Nanobody substitutions against the restriction endonuclease BglII

The surface covered by this nanobody lay near the amino terminus of the restriction endonuclease BglII. It centred on an alanine-rich helix, flanked by the preceding loop and the end of a second helix. All structures and changes in binding described here came from computation, not from measurement.

Target sequence: MIQWQYFPKSDAAPPIAADVIAAFESATSSIDSSRHTLGSNSVLAAITPQLQAAGFMVETGKKAADKISVPVLFGLNGQLEKSFDADAYHADSGLVLEVEAGRAVANNQFLKDLFQACMMHNVYYLAIAVRNDYRGSSDFDAVLRFFDTMYASNRLSLPLKGILVIGY

Starting nanobody: EVQLVESGGGLVQAGGSLGLSCSASGLTVSTGYDGWYRQAPGKQREFVARINPKGNTIYADTVKGRFTISRDNAKNTVYLQMNSLKPEDTAVYYCSSWQEDGQQYWGQGTLVTVSS

Residues are numbered sequentially along each chain, without an antibody numbering scheme. In the starting model, the binder's CDR1 residue Tyr33 rested on target Pro15, Ala18 and Asp19, while Trp98 of CDR3 lay against Trp4, Ala13, Ala18 and Ile21. Framework residues Tyr37, Phe47 and Asp61 met the helix around Glu25 and Ser26. CDR2 reached both helices, and its Lys54 formed a salt bridge with target Asp92. Each design was made from, and compared with, the best one so far, called the baseline.

When Asn52→Lys/Ile58→Arg/Gly102→Glu was put into the binder, predicted affinity fell sharply. In CDR2, Asn52 had grazed target Asp19 and Ile58 had rested on Ala22 and Gln50; Gly102 of CDR3 had skimmed Ala12 and Ala13. The variant could not be placed reliably on the target. Added charge beside these largely nonpolar patches may have been costly, but no substitution could be singled out.

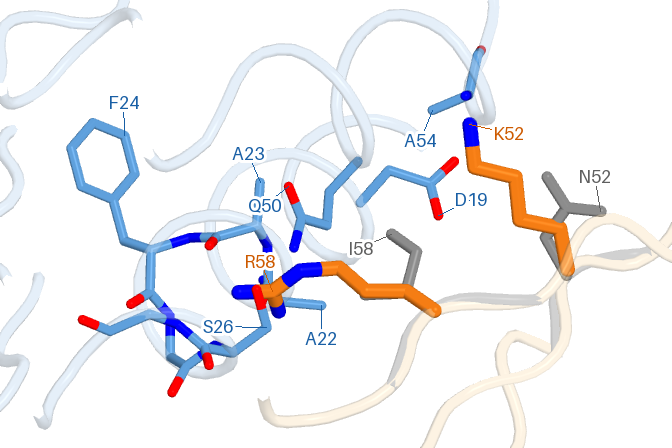
Ile58→Arg and Asn52→Lys, overlaid on the baseline pose near Asp19, Ala22 and Gln50, with old side chains gray, new ones orange and target residues blue. Each close-up shows one of several predicted models, with close polar atoms joined by dashes; the text counts only contacts that most of the models share.

The Asn56→Val/Ile58→Arg/Trp98→Tyr variant was predicted to bind much worse, and its position was uncertain. Asn56 of CDR2 had hydrogen-bonded to the backbone of target Ala53, which a valine side chain cannot do. Tyrosine also offered less nonpolar surface than Trp98, and arginine again put charge near Ala22. Any of these could have contributed.

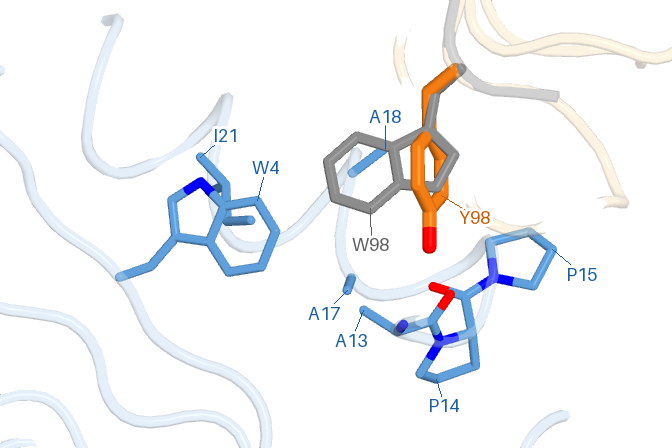
Trp98→Tyr, overlaid on the baseline pose near target Trp4, Ala13, Ala18 and Ile21.

With Ile58→Val/Trp98→Phe/Gln104→Glu, binding was expected to decrease greatly relative to the baseline. No dependable complex emerged. Gln104 of CDR3 had made no lasting contact, so suspicion fell on the smaller side chains at 58 and 98, which may have covered target Ala22 and the Trp4 patch less fully.

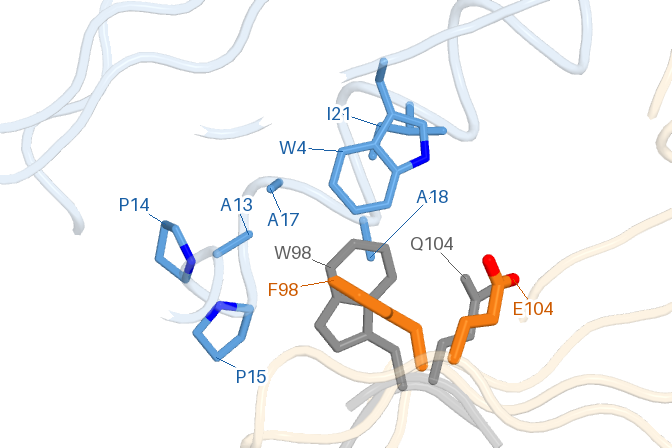
Trp98→Phe and Gln104→Glu, with target Trp4, Ala13, Ala18 and Ile21.

Predicted binding after Arg50→Val was far weaker. This CDR2 arginine had lain across target Ala22 and hydrogen-bonded to the backbone of Ala18. Without it, the binder found no convincing position, probably because valine was too short to reach the helix and had no polar group.

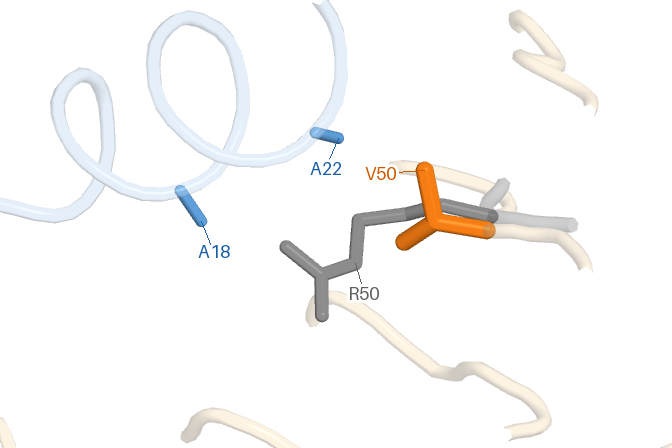
Arg50→Val, with target Ala18 and Ala22.

Adding Arg50→Tyr was expected to make binding tighter. The bond to target Ala18 was lost, but the ring lay against Ala18, Asp19 and Ala22, and tyrosine hydrogen-bonded to both the side chain and the backbone of Asp19. The binder's Asn52 now bonded to Asp19 too. A flat ring with a polar tip apparently suited small alanines beside an acid, and this design became the baseline.

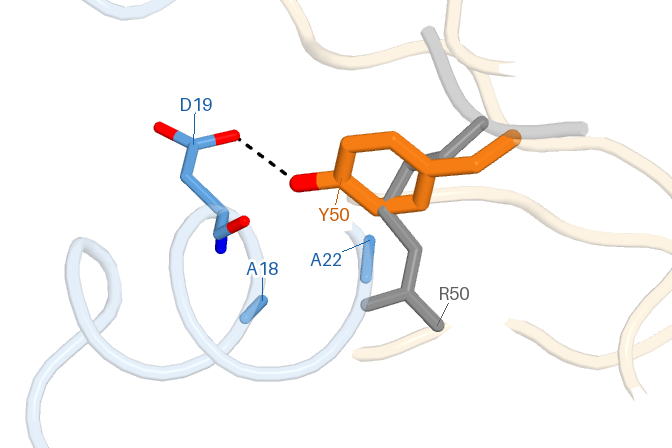
Arg50→Tyr, with target Ala18, Asp19 and Ala22.

For this binder, Tyr50→Arg/Ile58→Val/Asp101→Ser was predicted to hinder binding severely. It gave up the tyrosine's bonds to target Asp19, shortened the side chain over Ala22, and altered a CDR3 residue that had only brushed Ala12. No reliable placement remained. Since the starting design had accommodated Arg50, the other substitutions probably shared in the loss.

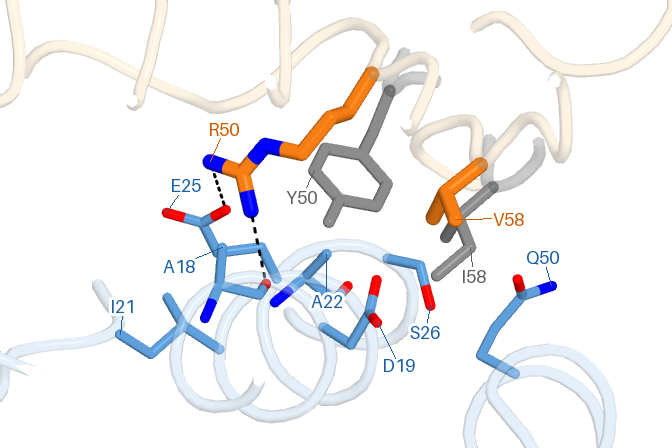
Tyr50→Arg and Ile58→Val, with target Ala18, Asp19, Ala22 and Gln50.

Putting Tyr50→His/Asn52→His/Asn56→Tyr into the binder lowered predicted affinity steeply and left the complex ill defined. All of these CDR2 residues had made hydrogen bonds, Tyr50 and Asn52 to target Asp19 and Asn56 to the Ala53 backbone. The replacements could also form such bonds, but perhaps not at the required distances and angles.

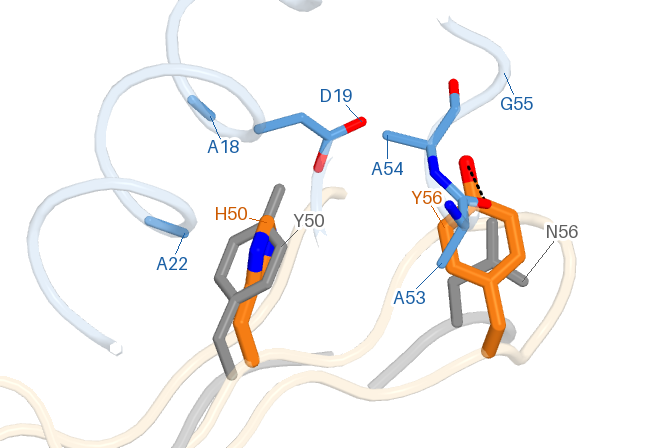
Tyr50→His and Asn56→Tyr, with target Ala18, Asp19, Ala22 and Ala53.

The Tyr33→Lys/Tyr50→Asp/Asn52→Leu variant was modelled as binding far worse, with no trustworthy arrangement. It removed the rings covering target Pro15, Ala18 and Ala22, along with the groups bonded to Asp19. Aspartate at 50 might also have repelled Asp19, although these effects could not be separated.

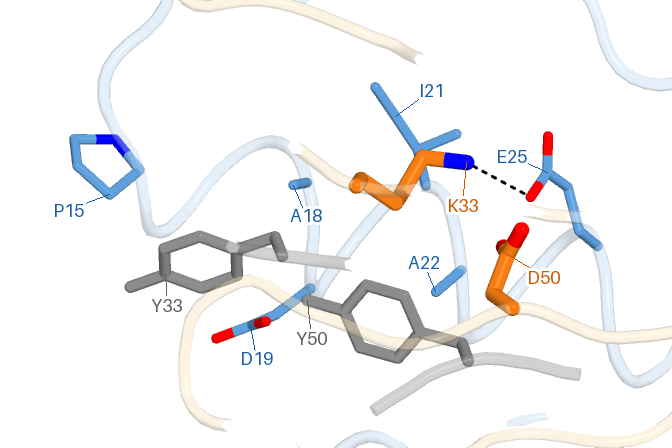
Tyr33→Lys and Tyr50→Asp, with target Pro15, Ala18, Asp19 and Ala22.

Once Asn52→Gln/Ile58→Phe/Gly102→Ser was introduced, binding was expected to drop well below the baseline. The binder's position was again unresolved. Glutamine lengthened the amide that had met target Asp19, phenylalanine put a rigid ring beside Ala22 and Gln50, and serine added a side chain near Ala12. Crowding was a possible cause.

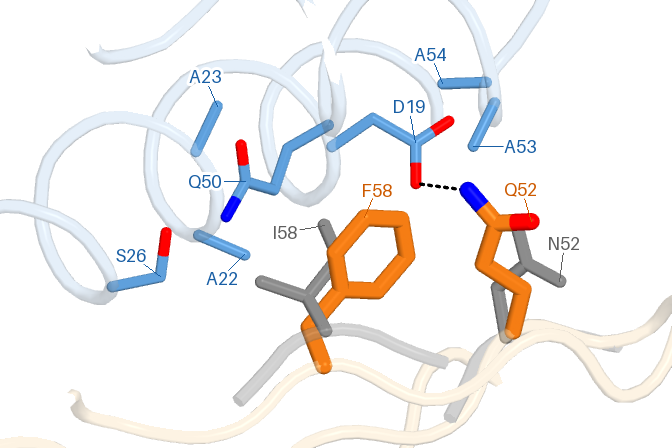
Ile58→Phe and Asn52→Gln, with target Asp19, Ala22, Ala23 and Gln50.

Computed binding after Gly102→Phe was much weaker. Where glycine had scarcely reached target Ala12 and Ala13, the ring pressed against both and extended to Pro14 and Pro15. These added contacts did not explain the loss. CDR3 may have needed glycine's backbone freedom, or lacked room for a ring.

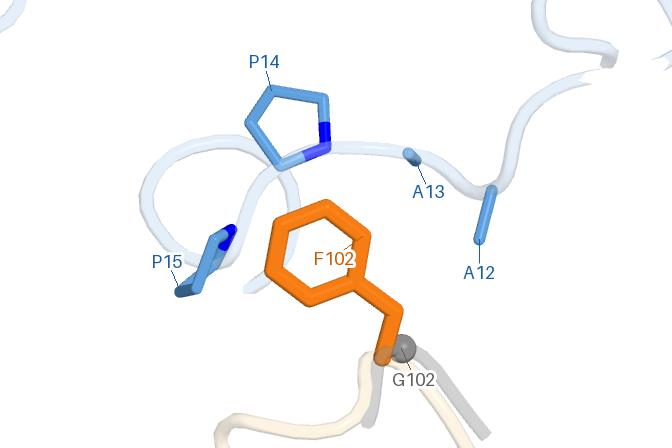
Gly102→Phe, with target Ala12, Ala13, Pro14 and Pro15.

Adding Tyr50→Phe/Ile58→Ala/Gly102→Thr was expected to make binding weaker. Phe50 still covered target Ala18 and Ala22 but, lacking a hydroxyl, made no bonds to Asp19. Ala58 only grazed Ala22, Ser26 and Gln50, and Thr102 only brushed Ala12. A new hydrogen bond from the binder's Asp61 to target Ser29 apparently did not compensate. The complex stayed well defined even with alanine at 58, so shortening that residue was unlikely to explain the Val58 designs by itself.

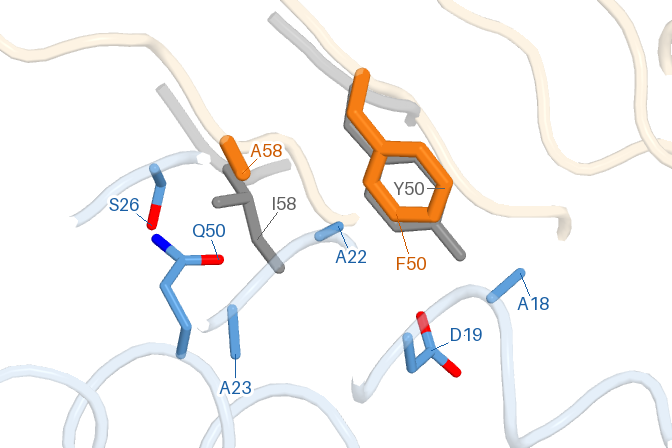
Tyr50→Phe and Ile58→Ala, with target Ala18, Asp19, Ala22, Ser26 and Gln50.

In this binder, Tyr33→Asp was predicted to hinder binding greatly. The CDR1 ring had covered target Pro15 and Ala18, and the variant could not be positioned with any certainty. A short, charged side chain was probably a poor partner for that nonpolar patch, especially with the target's Asp19 nearby.

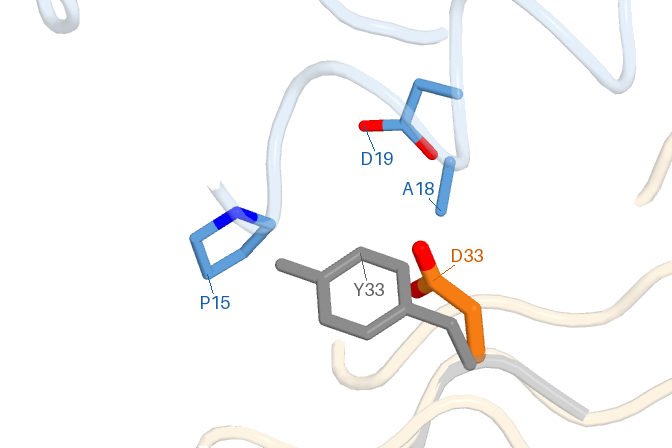
Tyr33→Asp, overlaid on the baseline pose near target Pro15, Ala18 and Asp19.

When Ile58→Met was put into the binder, predicted affinity rose. Methionine kept the contacts with target Ala22 and Gln50 and added Ala23, while the binder's Asp61 gained a hydrogen bond to Ser29. The longer, unbranched chain presumably followed the shallow surface between the helices more closely. This design became the baseline.

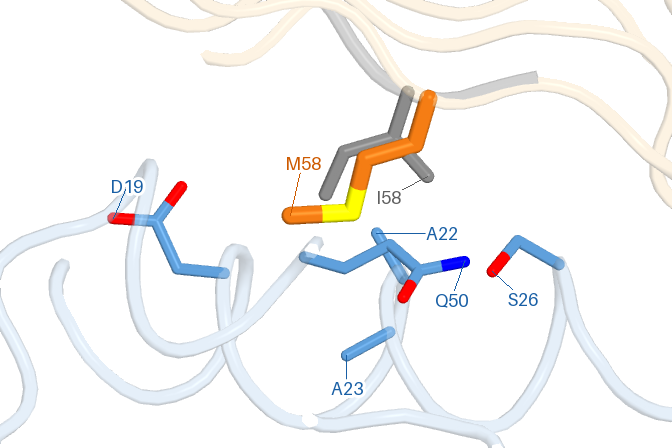
Ile58→Met, with target Ala22, Ala23 and Gln50.

The Asn56→Gln/Asp101→Thr/Gln103→Glu variant was predicted to bind better. Whereas Asn56 had bonded to the backbone of target Ala53, the longer Gln56 bonded to the backbones of Gln50 and Ala54 and rested against Ala53 and Ala54. In CDR3, residue 101 still only brushed Ala12, and residue 103 made no lasting contact before or after. Gln56 was the likeliest contributor, though it was not tested alone. All three substitutions entered the baseline.

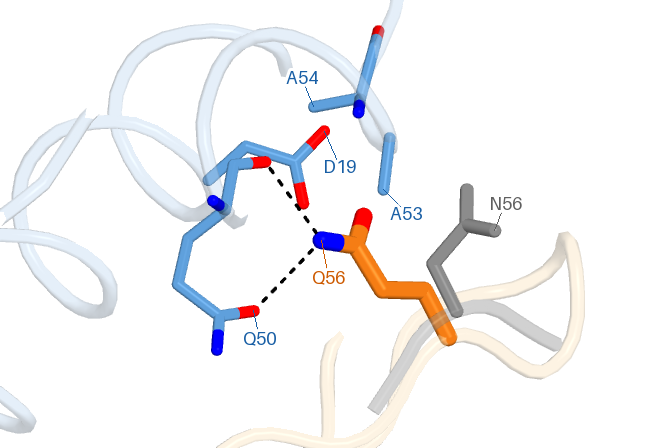
Asn56→Gln, with target Gln50, Ala53 and Ala54.

With Tyr33→Met/Tyr50→Thr/Thr57→Ser, binding was expected to decrease markedly, and no credible complex was obtained. Thr57 of CDR2 had not consistently met the target. The loss more likely came from removing the tyrosines, which had together covered target Pro15, Ala18, Asp19 and Ala22, with Tyr50 also bonding to Asp19.

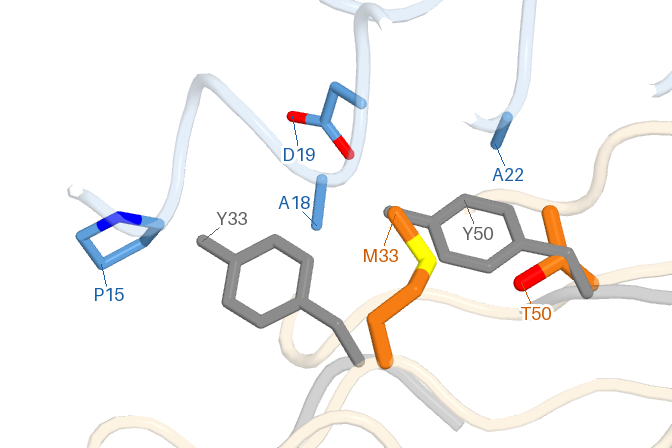
Tyr33→Met and Tyr50→Thr, with target Pro15, Ala18, Asp19 and Ala22.

Predicted binding after Glu100→Gly was far weaker, and the binder's placement became uncertain. This CDR3 glutamate had made only glancing contact with target Pro15, too little to account for the result. Glycine may have loosened the loop that presented Trp98.

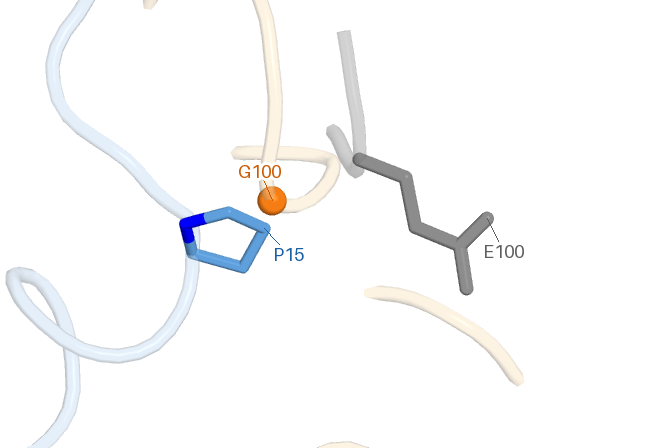
Glu100→Gly, overlaid on the baseline pose near target Pro15.

The best design overall therefore carried Arg50→Tyr/Asn56→Gln/Ile58→Met/Asp101→Thr/Gln103→Glu. It was predicted to bind far better than the starting nanobody, and its interface was modelled with confidence.

Final nanobody: EVQLVESGGGLVQAGGSLGLSCSASGLTVSTGYDGWYRQAPGKQREFVAYINPKGQTMYADTVKGRFTISRDNAKNTVYLQMNSLKPEDTAVYYCSSWQETGEQYWGQGTLVTVSS

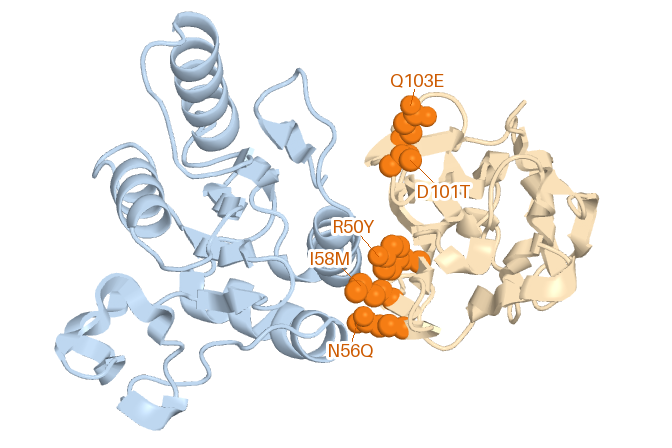
The whole final complex, with the target pale blue, the binder pale orange and the side chains that differ from the start as orange spheres.

For this target, the predictions favored aromatic cover over the alanine-rich helix, with hydrogen bonds at its polar residues. The binder's Tyr33 covered target Pro15 and Ala18, and Trp98 covered the patch around Trp4 and Ile21. Position 50 did best with tyrosine, whose ring lay on the alanines and which joined Asn52 in bonding to target Asp19. Position 58 favored flexible, nonpolar methionine over target Ala22 and Ala23, and position 56 appeared to suit a long amide reaching the second helix's backbone. Framework Tyr37, Phe47 and Asp61, never varied, held target Glu25, Ser26 and Ser29.

The predictions argued against aspartate at binder position 33, valine at 50, glycine at 100 and phenylalanine at 102. Replacing Asn52 or Trp98, or putting arginine, valine or phenylalanine at 58, also fared badly, but only in combinations, so those warnings were less certain.